Nanobody variants against the molybdopterin synthase sulfur carrier subunit

The target, a bacterial molybdopterin synthase sulfur carrier subunit: MTRVTLQYYAQLREQAGASSEQVSTSASTLRDLYAELQARHGFSLPVDALKVAVNTQFSDWNRLLAEGDTVVFIPPVAGG

The starting nanobody, numbered sequentially rather than by an antibody scheme: EVQLVESGGGVVQPGGSLRLSCAASGFTLSDYAMYWYRQAAGIERELIASIIFDSLQLYVKSVKGRFTISRDNSENTMYLQMNSLRAEDTGLYYCAKNEDPDSYDGLLSAGEIDYWGQGTLVTVSS

Computed backbone of the complex, before any changes:
Amino acid sequence: MTRVTLQYYAQLREQAGASSEQVSTSASTLRDLYAELQARHGFSLPVDALKVAVNTQFSDWNRLLAEGDTVVFIPPVAGG
Amino acid sequence: EVQLVESGGGVVQPGGSLRLSCAASGFTLSDYAMYWYRQAAGIERELIASIIFDSLQLYVKSVKGRFTISRDNSENTMYLQMNSLRAEDTGLYYCAKNEDPDSYDGLLSAGEIDYWGQGTLVTVSS
Repeated sequence: MTRVTLQYYAQLREQAGASSEQVSTSASTLRDLYAELQARHGFSLPVDALKVAVNTQFSDWNRLLAEGDTVVFIPPVAGG
Repeated sequence: EVQLVESGGGVVQPGGSLRLSCAASGFTLSDYAMYWYRQAAGIERELIASIIFDSLQLYVKSVKGRFTISRDNSENTMYLQMNSLRAEDTGLYYCAKNEDPDSYDGLLSAGEIDYWGQGTLVTVSS
């Protein structure tokens, strides 16, 4: 189990019902983590619509989680 | 009309610091994702930092821990604080804005940016 902190913005914040969340997860990659949280919160956006960052650095979806990571899924900033 | 004007570039020794400014007009800066790009000679412009959702600051690996992006909404101005400068940081620095943020896959590509400033030159000379 890896303990990470999620910070949610925009549509993801609305769907999660919180700005931030600390989770313990058995997911190994950011992609697996998103799938878990998508199922839990009912996130409507697919991973292809998002970017991801860890500890304020842009990341790829294959990055492995580390204890204490702060993870941000980045939805579109404005609709168009 | 949208205008972006960078300032604060100059010549600095390795290990030094500079603070760049991007003065925005014709739009409210806090309503948009804002970006800093840089261009070294012979290379296309590369993304180095962004500020989105008011205050979410994000960086590429090469500058994280050394550069800090920020903005002052009352002055409609974005900043880039650059510390521990290296020779490879030499280049033209541009502030930039998209009209359509749905192009996240192109954040590392200058071709998807709708508005650019004129750039400010940073030279890190040994």

All structures and binding changes described here are computed predictions, not laboratory measurements.

Round 1. Under L58R, predicted affinity for the target falls sharply. In the starting design, our first baseline, L58 of the binder's CDR2 rests against target A53, T56, F58 and I74. The variant cannot be placed reliably, so its contacts are unknown, but a long, charged arginine probably suits this largely nonpolar patch poorly. Leucine stays.

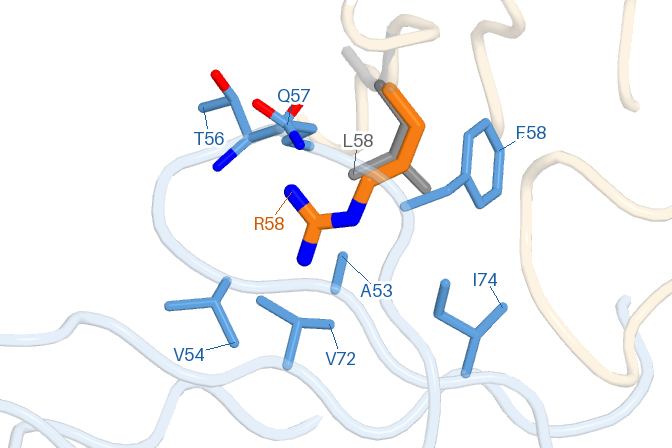
L58R laid onto the earlier pose, with the old side chain in gray, the new one in orange, and target residues including A53, T56, F58 and I74 in blue. The close-ups each come from a single predicted structure, whose polar contacts are dashed; the text follows the consensus of the predictions, so the two can differ.

Round 2. The L58Q/P101Y/D105E variant's modelled binding falls far short of the baseline's. Glutamine makes binder position 58 polar. In CDR3, tyrosine replaces a proline that only grazes target V77 and A78, and glutamate lengthens the side chain that forms a salt bridge with target K51. No dependable complex emerges, and the three effects cannot be separated.

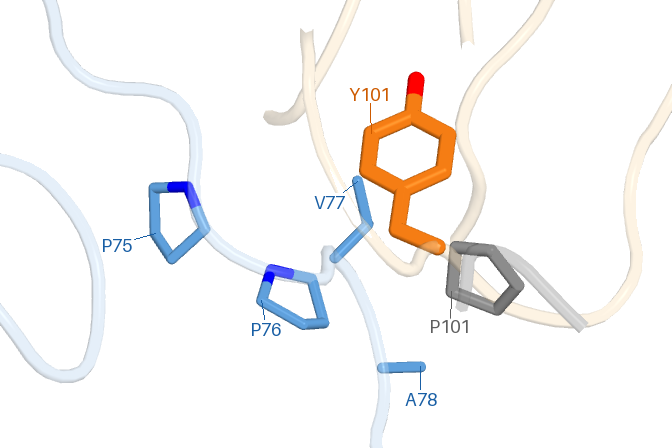
P101Y laid onto the earlier pose, beside target P75, P76, V77 and A78.

Round 3. The model suggests that A33Y leaves affinity about where it was. The small CDR1 alanine touches target V77, whereas tyrosine finds no lasting partner. Binder F53 also loses target P75 and V77, and binder L58 loses target A53. These losses carry no evident cost, which the contacts alone do not explain. The baseline keeps alanine.

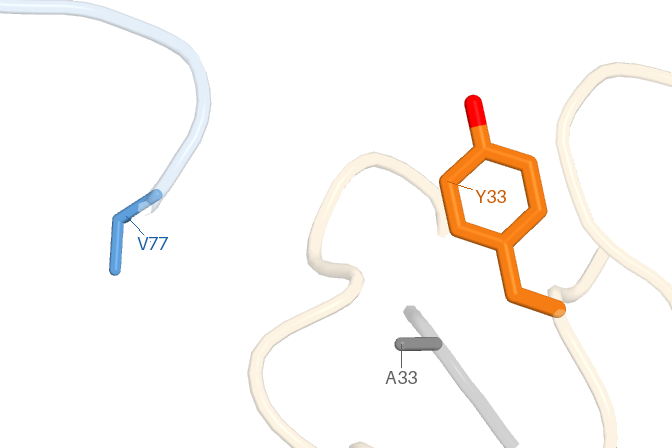
A33Y beside target V77.

Round 4. Under F53M/Y59D/L107R, computed affinity drops steeply. In the baseline, the CDR2 ring of F53 lies against target Y9, A10, I74, P75 and V77. Binder Y59 forms backbone hydrogen bonds with target T56 and F58, and L107 in CDR3 leans on that same F58. The variant has no trustworthy pose. Removing two rings and adding two charges near nonpolar surface may all contribute.

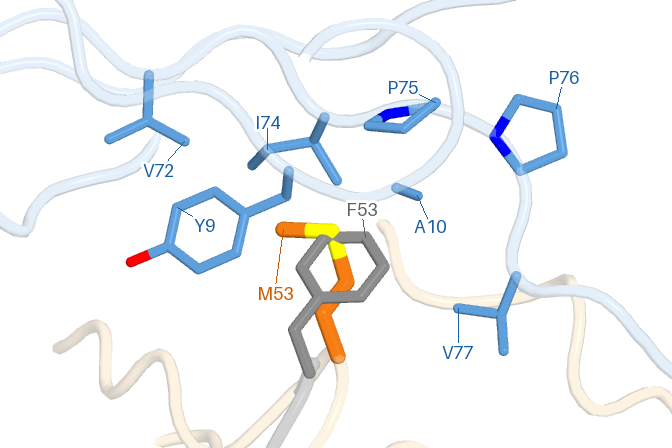
F53M among target Y9, A10, I74, P75 and V77.

Round 5. The F53Y/L56A/Y59T variant's predicted binding is far weaker than the baseline's. All three replacements lie in CDR2. Tyrosine adds a hydroxyl to the ring at 53, alanine cuts back a leucine that reaches target Y9 and V72, and threonine puts a branched side chain on the paired backbone at 59. Lost nonpolar packing is a plausible cause, though the variant's placement is too uncertain to show it.

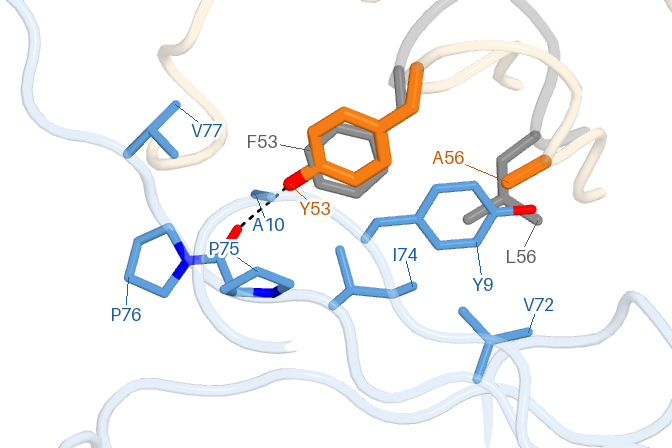
F53Y and L56A near target Y9, V72, I74 and P75.

Round 6. The model suggests that A33S/F53I/Y59L leaves affinity much lower than before. Serine brings a hydroxyl to the binder position beside target V77, while aliphatic side chains replace the rings at 53 and 59. No clear binding mode results. Hydrophobic character alone may not substitute for those rings, but this round isolates neither.

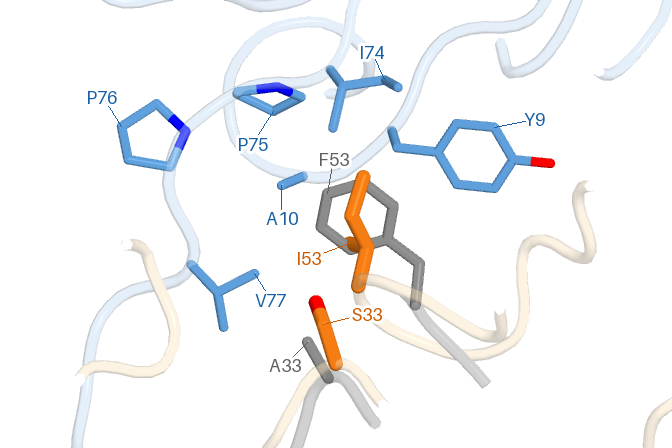
F53I and A33S near target Y9, I74, P75 and V77.

Round 7. Under F53W, expected affinity holds roughly steady. Tryptophan keeps the contacts with target Y9, I74, P75 and V77 but not A10, and binder K64 loses its hydrogen bond to the backbone of target N55. The site appears to accept a larger aromatic ring without rewarding it, so the baseline retains phenylalanine.

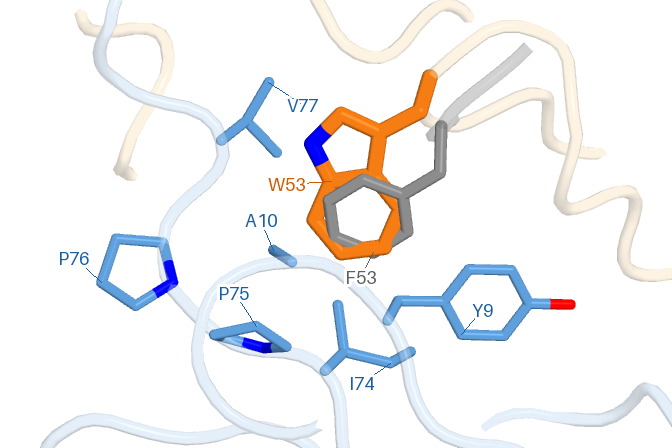
F53W among target Y9, A10, I74, P75 and V77.

Round 8. The F53Y/L56I/Y59H variant's computed binding trails the baseline's by a wide margin. These replacements look conservative, yet the binder no longer settles convincingly on the target. Isoleucine moves the branch point of the side chain facing target Y9 and V72, and histidine puts a smaller ring at 59. Both variants carrying F53Y fare poorly, but both also alter 56 and 59, so the hydroxyl cannot be singled out.

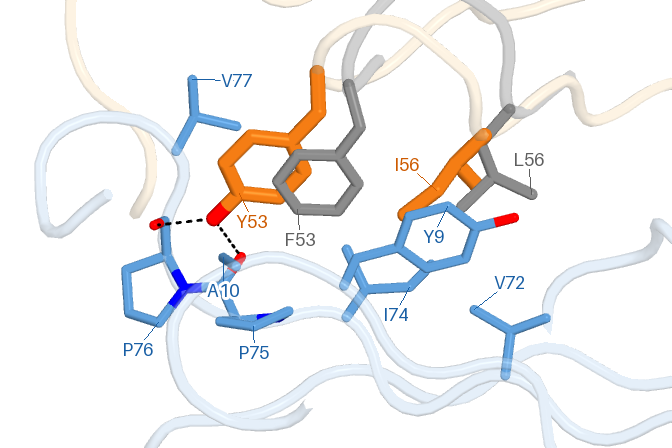
F53Y and L56I near target Y9, V72, I74 and P75.

Round 9. The model suggests that A33M/L56T/L58W leaves affinity far below its previous level. Methionine adds bulk where alanine meets target V77, threonine shortens the side chain facing target Y9 and V72, and tryptophan greatly enlarges the one facing target F58 and I74. Crowding and lost packing are reasonable guesses, with no reliable structure to check them against.

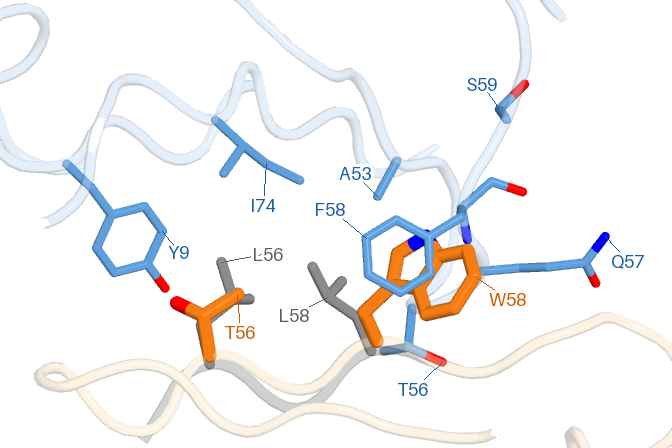
L58W and L56T laid onto the earlier pose, near target Y9, A53, T56, F58 and I74.

Round 10. Under A33V/F53M/L56S, predicted affinity goes down. The binder adopts a different pose, in which V33 touches target P75 instead of V77. M53 keeps only target Y9 from the broad patch that phenylalanine covers, and S56 has no consistent partner. Thinner nonpolar coverage by CDR2 probably contributes, and the starting design remains the baseline.

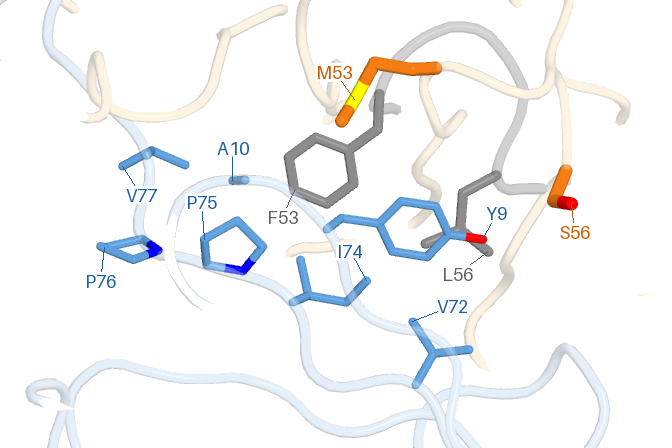
F53M and L56S near target Y9, V72, I74 and P75.

Round 11. The S50W/F53M/D105S variant's modelled binding underperforms the baseline's. In CDR2, W50 lies against target F58, which serine only brushes, but framework L47 loses its own contact with that ring. M53 holds target Y9, I74 and P75 while giving up A10 and V77, and S105 cannot form the salt bridge to target K51. Binder L58 and K64 also lose packing against target A53 and T56, respectively. The losses seem to outweigh the gain.

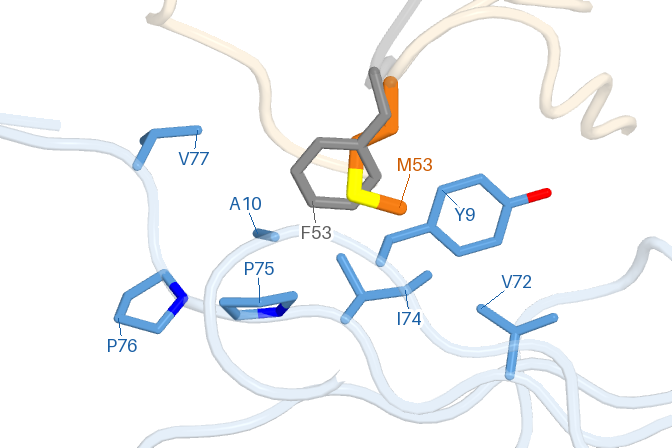
F53M beside target Y9, A10, I74, P75 and V77.

Round 12. The model suggests that D102I/L107W/G111S leaves affinity higher than before. All three replacements sit in CDR3. Where leucine meets target F58, W107 lies against target K51, and a broad indole can pack well along a lysine side chain. I102 loses the aspartate's faint contact with target P76 and A78, and position 111 has no regular partner before or after. Tryptophan makes the visible new contact, but the credit belongs to the set, which becomes the baseline.

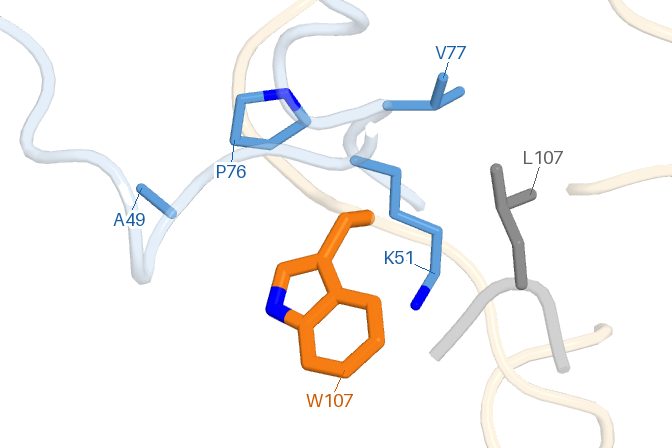
L107W with the old binder laid onto the new pose, near target A49, K51, P76 and V77.

Round 13. Under G106V, computed affinity declines. The CDR3 glycine has no stable target contact, whereas valine reaches target K51, F58 and I74. Meanwhile, binder K64 loses a hydrogen bond that it makes to target T56 in the current baseline. Added contacts need not help: valine may restrict a loop shape that glycine allows. Glycine is kept.

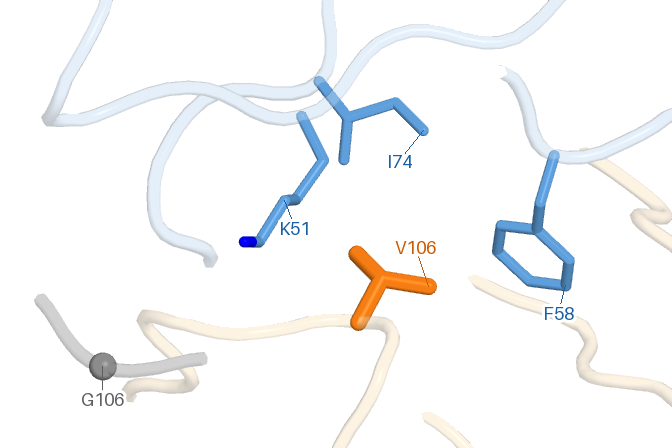
G106V with the old binder laid onto the new pose, beside target K51, F58 and I74.

Round 14. The I52L/Y59L/S103G variant's predicted binding is far poorer than the baseline's. The pose shifts, and L52 in CDR2 presses on target I74, which isoleucine only skims. G103 in CDR3 trades a marginal contact with target V77 for a backbone hydrogen bond to target K51, while binder I102 takes over from W107 against that lysine. L59 keeps the backbone pairing with target T56 but loses it with F58. That partial unpairing may be costly, though it cannot be pinned on one replacement. None is carried forward.

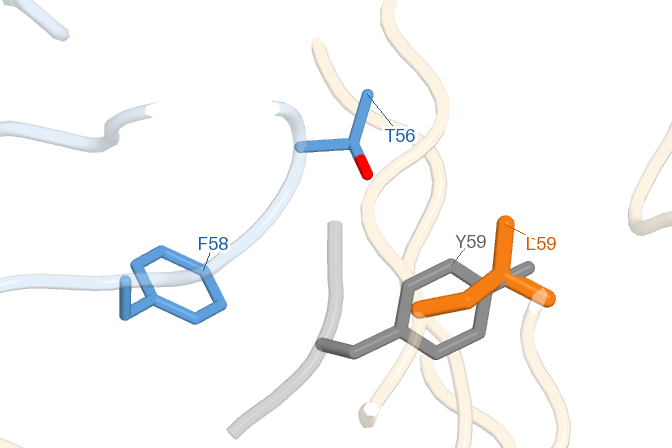
Y59L beside target T56 and F58.

Round 15. The model suggests that Y104L raises affinity above the baseline's. In that baseline, this CDR3 tyrosine rests on target P75. Leucine instead meets target L50 and K51, and binder W107 gains a contact with target V77. Because the replacement comes alone, it earns the credit, perhaps because a smaller nonpolar side chain lets the loop seat more comfortably. Y104L joins the baseline.

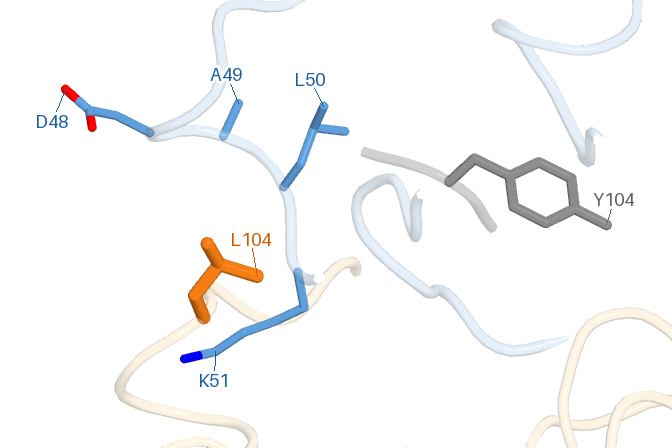
Y104L with the old binder laid onto the new pose, near target D48, A49, L50 and K51.

Round 16. Under S55G/I102D/W107L, predicted affinity goes up. Positions 102 and 107 return to their starting residues, and the pose shifts. The backbone hydrogen bond from binder position 102 moves from target V77 to A78. W107 by now touches target K51, F58, I74 and V77, of which leucine keeps K51 and F58. Binder L104 picks up target V77 as binder I52 and F53 release it, and binder Y32 loses target G79. Position 55 in CDR2 has no steady partner as either serine or glycine. The contacts do not clearly explain the gain, and all three replacements are kept.

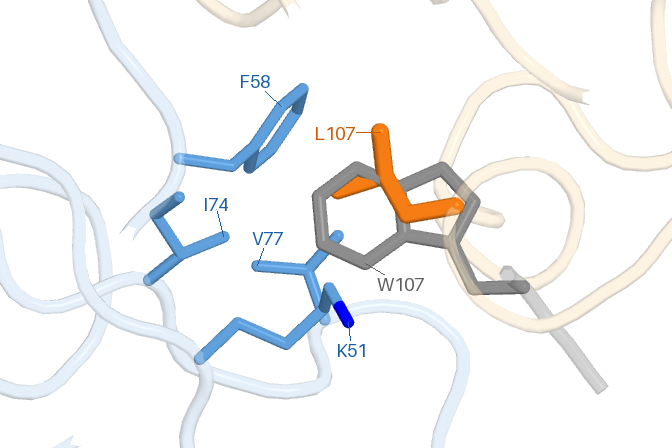
W107L beside target K51, F58, I74 and V77.

The best design overall comes from round 16 and is predicted to bind far better than the start. It differs from the start by S55G/Y104L/G111S.

Its sequence: EVQLVESGGGVVQPGGSLRLSCAASGFTLSDYAMYWYRQAAGIERELIASIIFDGLQLYVKSVKGRFTISRDNSENTMYLQMNSLRAEDTGLYYCAKNEDPDSLDGLLSASEIDYWGQGTLVTVSS

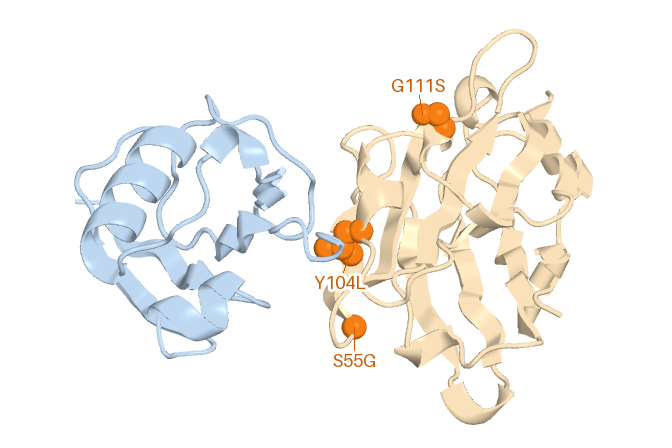
The whole final complex, with the target in pale blue, the binder in pale orange, and side chains that differ from the start as orange spheres.

For this target, the predictions favor a binder whose CDR2 covers nonpolar surface and pairs with the target's backbone. Binder position 53 does best with phenylalanine or tryptophan over target Y9, I74 and P75. Leucine is favored at 56, against target Y9 and V72, and at 58, against target T56, F58 and I74. Binder Y59 supplies the backbone hydrogen bonds to target T56 and F58. Every variant that replaces it fares far worse, although always alongside other changes.

The framework and CDR3 complete the modelled interface. Binder L47 meets target F58, K61 meets target Q57, and K64 meets target N55, T56 and Q57, though no round tests alternatives there. In CDR3, the predictions favor leucine over tyrosine at 104, which ends up against target V77, and glycine over valine at 106. Binder L107 covers target K51 and F58, and the backbone of D102 bonds to target A78. The starting salt bridge from binder D105 is not among the final contacts, and the separate effects of G55 and S111 remain unknown.

The predictions argue against arginine at binder position 58 and against changing several CDR2 contact residues at once, even conservatively. Nor do they reward bulk for its own sake: larger side chains tried alone at 33, 53 and 106 bring no expected gain in affinity.